The starting design was an antibody Fv set against a largely helical surface of a DUF7079 domain-containing protein from Flavobacteriaceae. All structures and binding effects described here were computed, not observed.

Target sequence: MTLNKTIERRKPIWNVISEFYLDTELQEADYDRISKTLMASGFDIEELKAMDLYEVFPVLKENLLSAAGVWNGFDENWLHEACEKVYLKRKNRFFRWKIMCYNRFLYWMRKDHWIEMENRIKMRDYNSNRCTNP

Starting design: VH: EVQLVQSGAEVKKPGASVKVSCKASGYTITDYIHHWVRQAPGQGLEWIGGIFLPVTMTIYRRKFQGRVTMTADTSTSTVYMELSSLRSEDTAVYYCARETYDFSLYWGQGTLVTVSS VL: DVQVTQSPSSLSASVGDRVTITCRSSQSLRDSDLDSFFSWYLHKPGKAPQLLIYEVSNLESGVPDRFSGSGSGTDFTLTISSLQPEDFATYYCMQLYEPTATFGQGTKVEIK

The predicted pose of the binder on its target:
């Protein structure tokens, strides 16, 4: 019943997280757009990092090591199908352990992207708290 | 039965190198992280580094960077640690350890390396 | 750099005493059940370290139930409810974080 709605809710998040795996250097405007999508998702930062780790990273980790990487974005239908398959097994203990092992050695390649997201989310929260009733 | 059997004790002079082996049985080494940890006399346990064989990548503690090399031979199910430019303070028992599914370590028996003039 | 501070560095106790050893991490554990974990090891001279507690509080198979682990955030504790003669050893906590493993300094437990 709710599985289809759960998957549909996650697809926009998978799309923007996948950009951390492109060989293209992300610019300020890219980070602004991505963070806006993440903040509108209703997931907190730790949930979003878990979606990266257990749903996107297992699909795209090999692209972090490829010299001939992807420049223009991943095929959306392929990405969604692959991330859905991984999502369905994300709670398996052996799967999670193996993915954590890979991530321990590979996270440095996308760590700065997550630092950018954290800073933008923290700054937006700060600015929101300073809002006064006009 | 999982076992990690390390090579025998070594005596080295300052400036030499040592290569410690760790032969695994009861599991497939290519699926795991293998760590190296040492204990100098009167000191605690000190992590040296680790190797993750699925991607053949290593991470070393900064103080050992440039002096340590970790490798493996999958045909003999053996992991290795080589420490170069030995000093007297490198005298220690060196352990290999496999990281398990619960993020804990399963240890070999240890290898004493003595560095003396 | 993650640092783990273990206390006390040594203690003397009698058989039957309750013993408590603590570790404090410079980095808080995340709420994710697999992001980083504490484990506890017993180490006797001439032997390999022996796992006692994994994932903060889970008792390893074959370890007596007088051993228990607890903690969250930055503070973690190993407790021996009734010390036995075979518990004379040095105890270490270990925190597994990206990309490193970090040990506490150790606690030498001496039996009076």
């Amino acid at each position: 019943m709710t599985l289809n709605k759960t998957i549909e809710r996650r697809k926009p998040i998978w799309n923007v997280i996948s950009e951390f795996y492109l060989d293209t250097e992300l610019q300020e405007a890219d980070y602004d757009r991505i963070s806006k999508t993440l903040m509108a998702s209703g997931f907190d930062i730790e949930e979003l990092k878990a979606m990266d780790l257990y749903e996107v990273f297992p699909v795209l980790k090999e692209n972090l090591l490829s010299a001939a990487g992807v420049w223009n974005g991943f095929d959306e239908n392929w990405l969604h199908e692959a991330c859905e398959k991984v999502y369905l097994k994300r709670k398996n203990r052996f799967f999670r352990w193996k993915i954590m092992c890979y991530n321990r050695f590979l996270y440095w390649m996308r760590k700065d992207h997550w630092i950018e997201m954290e800073n933008r989310i923290k700054m937006r929260d700060y600015n929101s708290n300073r809002c006064t009733n006009p | 039965e999982v076992q990690l059997v390390q090579s025998g004790a070594e005596v080295k002079k300052p400036g030499a190198s040592v290569k410690v082996s760790c032969k695994a049985s009861g599991y497939t080494i290519t699926d795991y992280i293998h760590h190296w940890v040492r204990q100098a006399p009167g000191q605690g346990l000190e992590w040296i580094g680790g190797i993750f064989l699925p991607v053949t990548m290593t991470i070393y503690r900064r103080k050992f960077q440039g002096r340590v090399t970790m490798t493996a031979d999958t045909s003999t199910s053996t992991v290795y640690m080589e420490l170069s430019s030995l000093r007297s303070e490198d005298t220690a028992v060196y352990y290999c350890a496999r990281e398990t599914y619960d993020f804990s370590l399963y240890w070999g028996q240890g290898t004493l390396v003595t560095v003396s003039s | 750099d993650v640092q783990v501070t273990q206390s006390p560095s040594s203690l003397s106790a009698s058989v039957g005493d309750r013993v408590t050893i603590t570790c404090r991490s410079s980095q808080s554990l995340r709420d994710s059940d697999l992001d980083s974990f504490f484990s506890w090891y017993l180490h006797k001279p001439g032997k390999a370290p022996q796992l006692l507690i994994y994932e903060v509080s889970n008792l390893e198979s074959g370890v007596p139930d007088r051993f228990s682990g607890s903690g969250s955030g930055t503070d973690f504790t190993l407790t021996i409810s009734s010390l036995q003669p075979e518990d004379f050893a040095t105890y270490y906590c270990m925190q597994l974080y990206e990309p490193t493993a970090t040990f506490g300094q150790g606690t030498k437990v001496e039996i009076k």

Binder residues are marked HC (heavy chain) or LC (light chain) and numbered sequentially along each chain; unmarked residues are the target's.

HC Tyr32, HC Tyr101 and HC Phe103 gathered around target Trp97, while HC Ile33, HC Phe52, HC Met57 and HC Ile59 lay against Phe105. Target Arg104 formed a salt bridge with HC Glu99 and rested against LC Leu96. Further salt bridges joined LC Asp33 to Arg96 and LC Glu55 to Arg93.

## Candidate 1: HC I33Y + Y101N

Predicted affinity fell below that of the starting design after HC I33Y + Y101N. HC Ile33 had touched target Cys101, Arg104 and Phe105, and HC Tyr101 had lain against Phe94 and Trp97. The candidate could not be placed reliably, so crowding by the new tyrosine and loss of aromatic packing with asparagine were only possible causes.

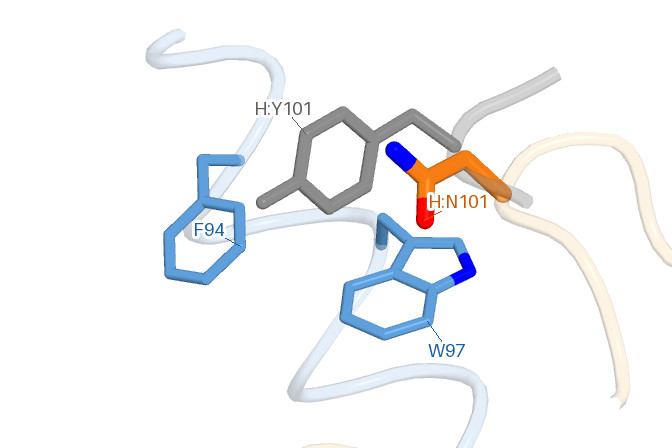
HC Y101N is shown with the old side chain in gray, the new one in orange, and target Phe94 and Trp97 in blue. These views use one predicted model apiece and draw its polar contacts as dashes; the description keeps to bonds found in a majority of the models.

## Candidate 2: HC E99W + Y101D

The computed effect of HC E99W + Y101D on binding was strongly unfavorable relative to the start. No dependable pose emerged. One edit removed the charge paired with target Arg104, and the other put a carboxylate where a ring had met Phe94 and Trp97. Either could have been costly.

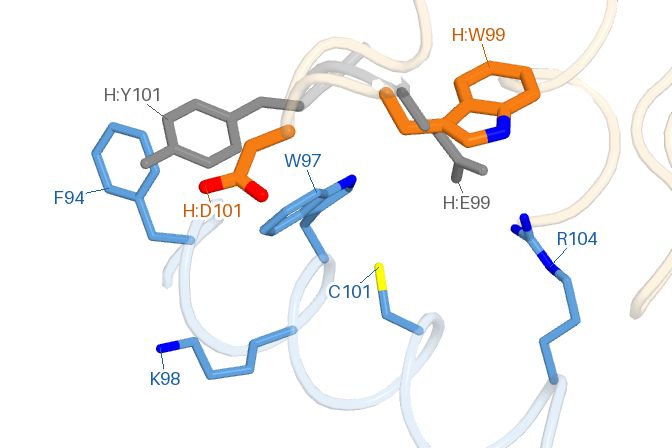
HC E99W + Y101D is laid onto the earlier pose beside target Phe94, Trp97, Lys98, Cys101 and Arg104.

## Candidate 3: HC E99D

After HC E99D, the binder was predicted to hold the target more loosely than the starting design did. Aspartate kept the charge that had engaged target Arg104 but was one methylene shorter. The pose was uncertain, though the result suggested that reach mattered as well as charge.

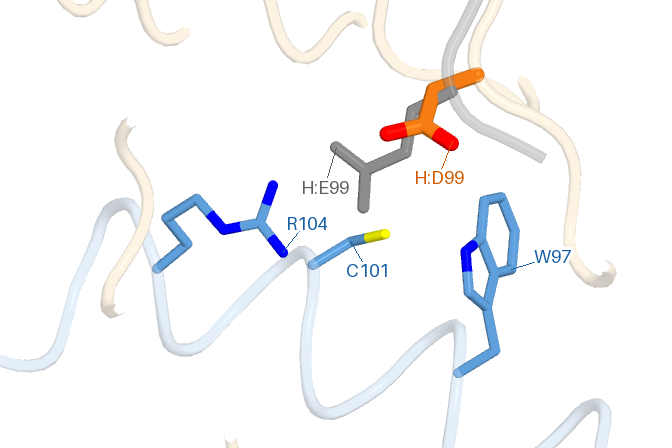
HC E99D is laid onto the earlier pose near target Trp97, Cys101 and Arg104.

## Candidate 4: HC D31T + G50Y

Modelled affinity decreased from the starting level following HC D31T + G50Y. HC Asp31 had only grazed target Trp97 and Lys98, as HC Gly50 had Phe105. A tyrosine may not have fitted in glycine's place, but no trustworthy pose was found, and neither edit was tried alone.

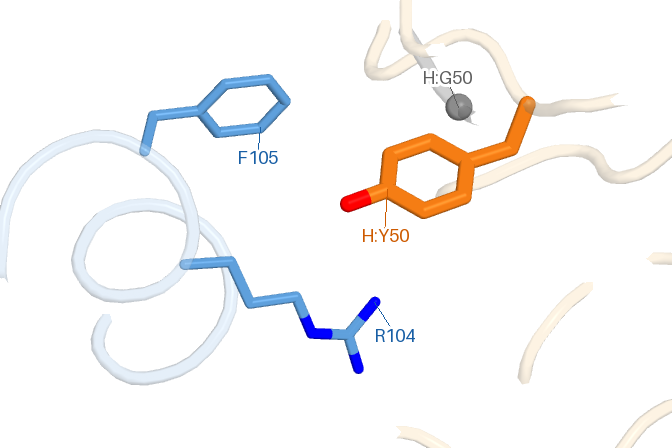
HC G50Y appears with target Arg104 and Phe105.

## Candidate 5: LC E98G

The predicted effect of LC E98G was strongly favorable, and this candidate became the best design so far. The glutamate had merely brushed target Arg104 and Tyr107, whereas glycine made a backbone hydrogen bond to Arg104. Removing the side chain plausibly let the loop approach more closely.

The pose also shifted. The LC salt bridges to Arg93 and Arg96 disappeared, and LC Asp33 instead paired with Lys49 and met Tyr107, near the like charge of Glu118. The gain may have reflected this whole rearrangement.

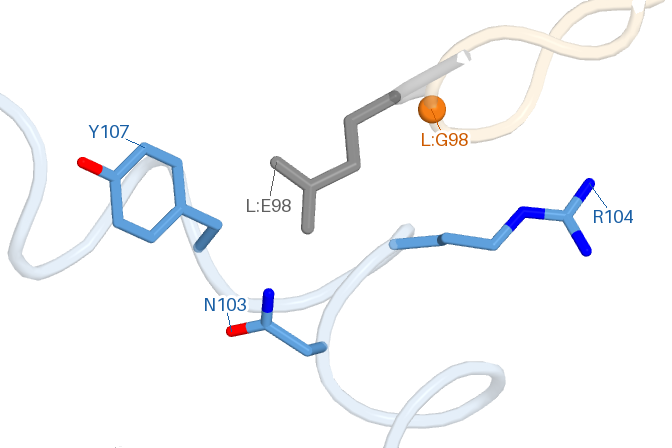
LC E98G appears with target Asn103, Arg104 and Tyr107.

## Candidate 6: LC L96D + G98Y

After LC L96D + G98Y, the binder was expected to hold far more loosely than the best design so far. Both original residues had engaged target Arg104, leucine by packing and glycine through its backbone. No reliable structure resulted, but aspartate offered less nonpolar surface, and tyrosine may have obstructed the loop's approach.

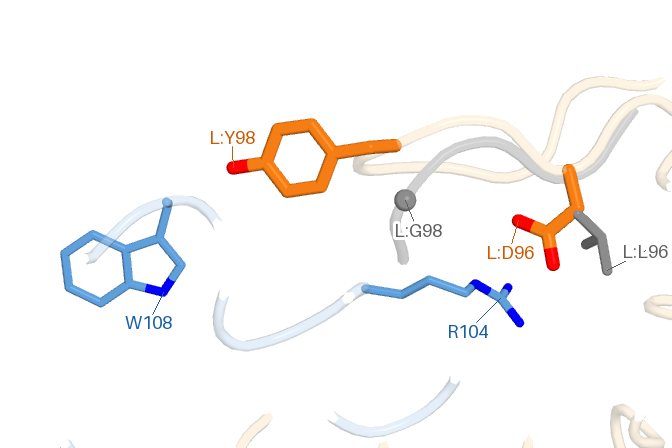
LC L96D + G98Y is laid onto the earlier pose beside target Arg104 and Trp108.

## Candidate 7: HC F52Y + LC D35P

Computed affinity dropped below that of the best design so far with HC F52Y + LC D35P. HC Phe52 had covered target Cys101, Tyr102 and Phe105; in a shifted pose, tyrosine reached only Phe105. LC Pro35 met Met100 and Arg104, where aspartate had made no lasting contact.

Elsewhere, HC Ile33 left Phe105, HC Pro54 left Tyr102, and LC Asp33 traded its Lys49 bridge for packing against Lys111. The lost HC packing may have outweighed the gains, whichever edit caused it.

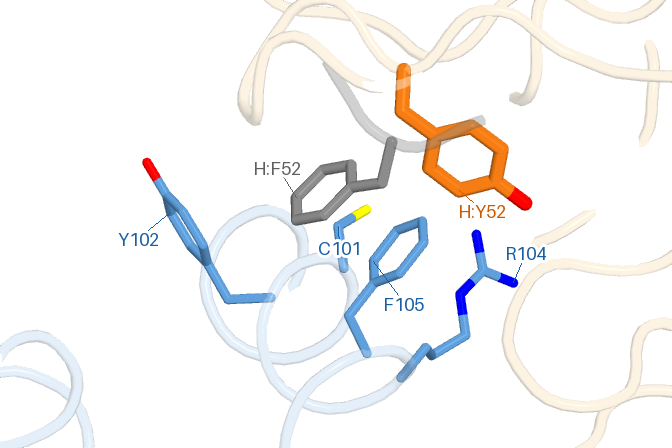
HC F52Y appears with target Cys101, Tyr102, Arg104 and Phe105.

## Candidate 8: HC P54G

The modelled effect of HC P54G on binding was favorable, and it joined LC E98G in the best design so far. Proline had rested against target Tyr102, which glycine scarcely reached, but neighboring HC Val55 gained contact with Phe105. A more flexible backbone perhaps let the valine settle onto that ring.

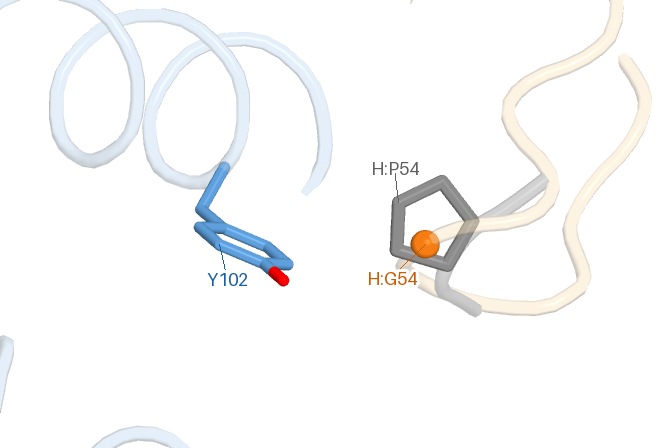
HC P54G appears beside target Tyr102.

## Candidate 9: HC F52M + E99D

After HC F52M + E99D, the predicted hold was much looser than that of the best design so far. Yet methionine kept the contacts with target Cys101, Tyr102 and Phe105, and aspartate still bridged to Arg104. The LC gained packing against Met100 and Tyr107, while LC Arg30 lost both a Glu118 bridge and its proximity to Lys49 and Lys111.

These contacts did not explain so large a loss. A flat ring and a longer acid may have made the same interactions with better geometry.

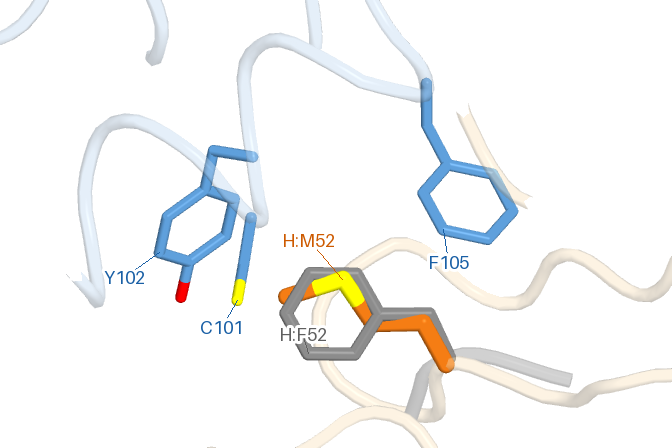
HC F52M appears with target Cys101, Tyr102 and Phe105.

## Candidate 10: HC T56G

Predicted affinity stayed about level with the best design so far following HC T56G, and the edit was not kept. Neither threonine nor glycine made a persistent contact with the target, consistent with a position outside the interface.

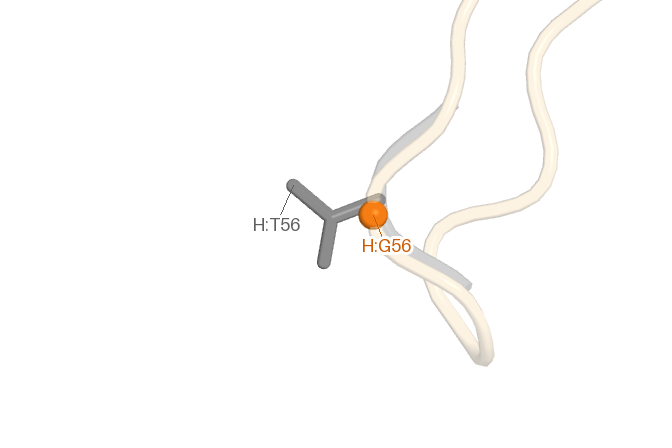
HC T56G is shown with no target residue near enough to draw.

## Candidate 11: HC I33P

The computed effect of HC I33P was strongly unfavorable against the best design so far. Isoleucine had touched target Cys101 and Phe105; proline kept Cys101 but exchanged Phe105 for Trp97. LC Ser32 also lost a hydrogen bond to Lys49. Proline's short ring probably covered the patch less well, and its constrained backbone may have disturbed the loop.

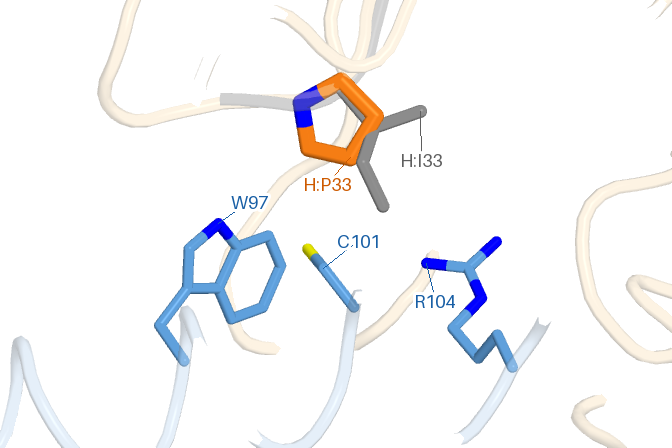
HC I33P appears with target Trp97, Cys101 and Arg104, the old binder laid onto the new pose.

## Candidate 12: HC Y32D + Y101N

After HC Y32D + Y101N, the binder was modelled as holding far less tightly than the best design so far. HC Asp32 formed a salt bridge with target Lys98 in place of tyrosine's packing against Trp97. HC Tyr101 had spanned Arg93, Phe94 and Trp97, of which asparagine retained only Trp97. HC Val55 also exchanged Phe105 for Leu65.

The new bridge and a hydrogen bond from HC Asp31 to Tyr102 apparently could not replace the aromatic packing. Polar groups must shed water to pair, which often limits their net benefit.

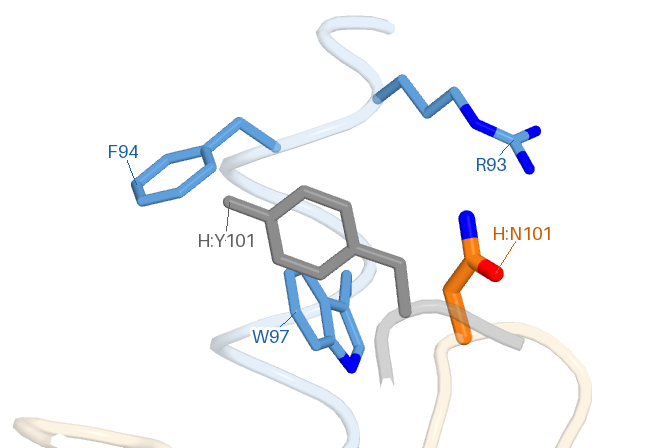
HC Y101N appears with target Arg93, Phe94 and Trp97.

## Candidate 13: HC E99A

Predicted affinity fell far below that of the best design so far following HC E99A. The salt bridge to target Arg104 vanished, and alanine found no stable partner. LC Leu34 also left Met100, although HC Val55 gained Leu65 and Leu106. This single edit gave the clearest indication that the bridge was an anchor.

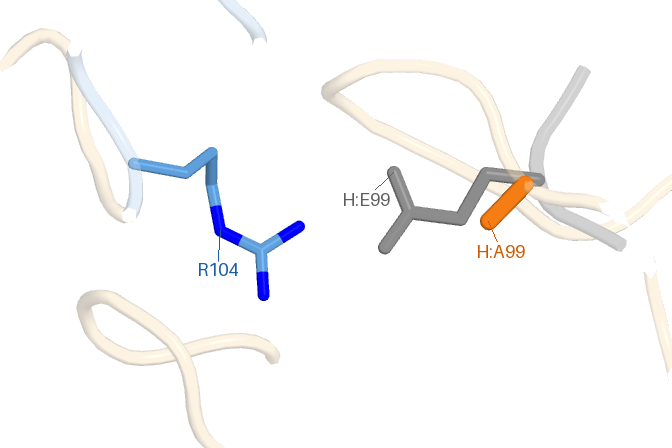
HC E99A appears beside target Arg104.

## Candidate 14: HC Y32F + T58A

The predicted effect of HC Y32F + T58A was favorable relative to the best design so far, and both edits were kept. Phenylalanine lay against target Trp97 as tyrosine had, suggesting that the hydroxyl was dispensable. HC position 58 had no regular contact before or after.

HC Val55 gained Leu65 and Leu106, LC Leu34 gained Tyr107, and LC Arg30 left its charged target neighbors. Similar changes had accompanied losses in other candidates, so the contacts left the improvement unexplained, and neither edit could take sole credit.

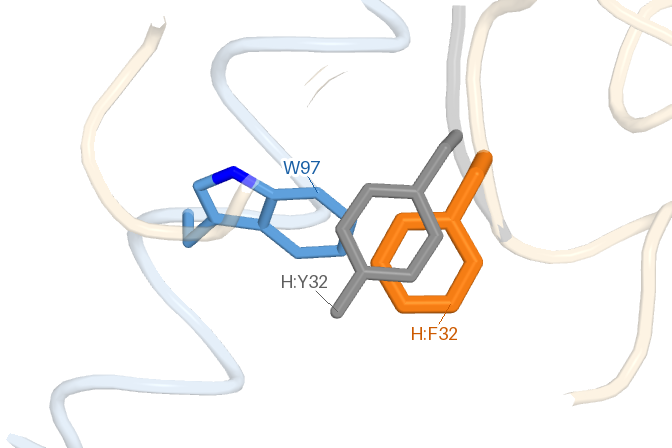
HC Y32F appears beside target Trp97.

## The final design and what the predictions favored

Candidate 14 was the best overall, carrying LC E98G and HC Y32F + P54G + T58A. It was predicted to bind far better than the start, with a confidently modelled interface.

Final design: VH: EVQLVQSGAEVKKPGASVKVSCKASGYTITDFIHHWVRQAPGQGLEWIGGIFLGVTMAIYRRKFQGRVTMTADTSTSTVYMELSSLRSEDTAVYYCARETYDFSLYWGQGTLVTVSS VL: DVQVTQSPSSLSASVGDRVTITCRSSQSLRDSDLDSFFSWYLHKPGKAPQLLIYEVSNLESGVPDRFSGSGSGTDFTLTISSLQPEDFATYYCMQLYGPTATFGQGTKVEIK

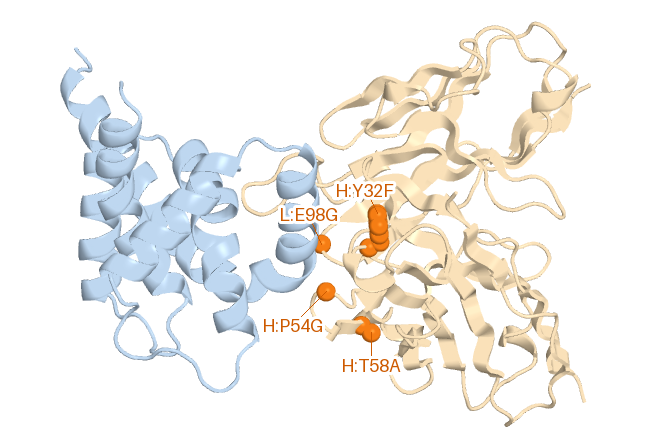
The final complex shows the target in pale blue, the binder in pale orange, and side chains differing from the start as orange spheres.

The predictions favored aromatic rings at HC positions 32 and 101 around target Trp97, and HC Ile33 and HC Phe52 over Cys101 and Phe105. HC Val55, HC Met57, HC Ile59 and HC Phe103 extended this nonpolar surface but were never varied. Arg104 was best served by glutamate at HC 99 and glycine at LC 98, with LC Leu96 alongside. Salt bridges from HC Asp31 to Lys98 and LC Asp33 to Lys111 were also present, though their worth was not isolated.

Glycine was favored at HC 54 too, but made no clear difference at HC 56. The predictions argued against shortening or removing the acid at HC 99 and against proline at HC 33. On the weaker evidence of paired edits, they also disfavored replacing HC Phe52, adding bulk at HC 50 or LC 98, and trading the rings around Trp97 for small polar side chains.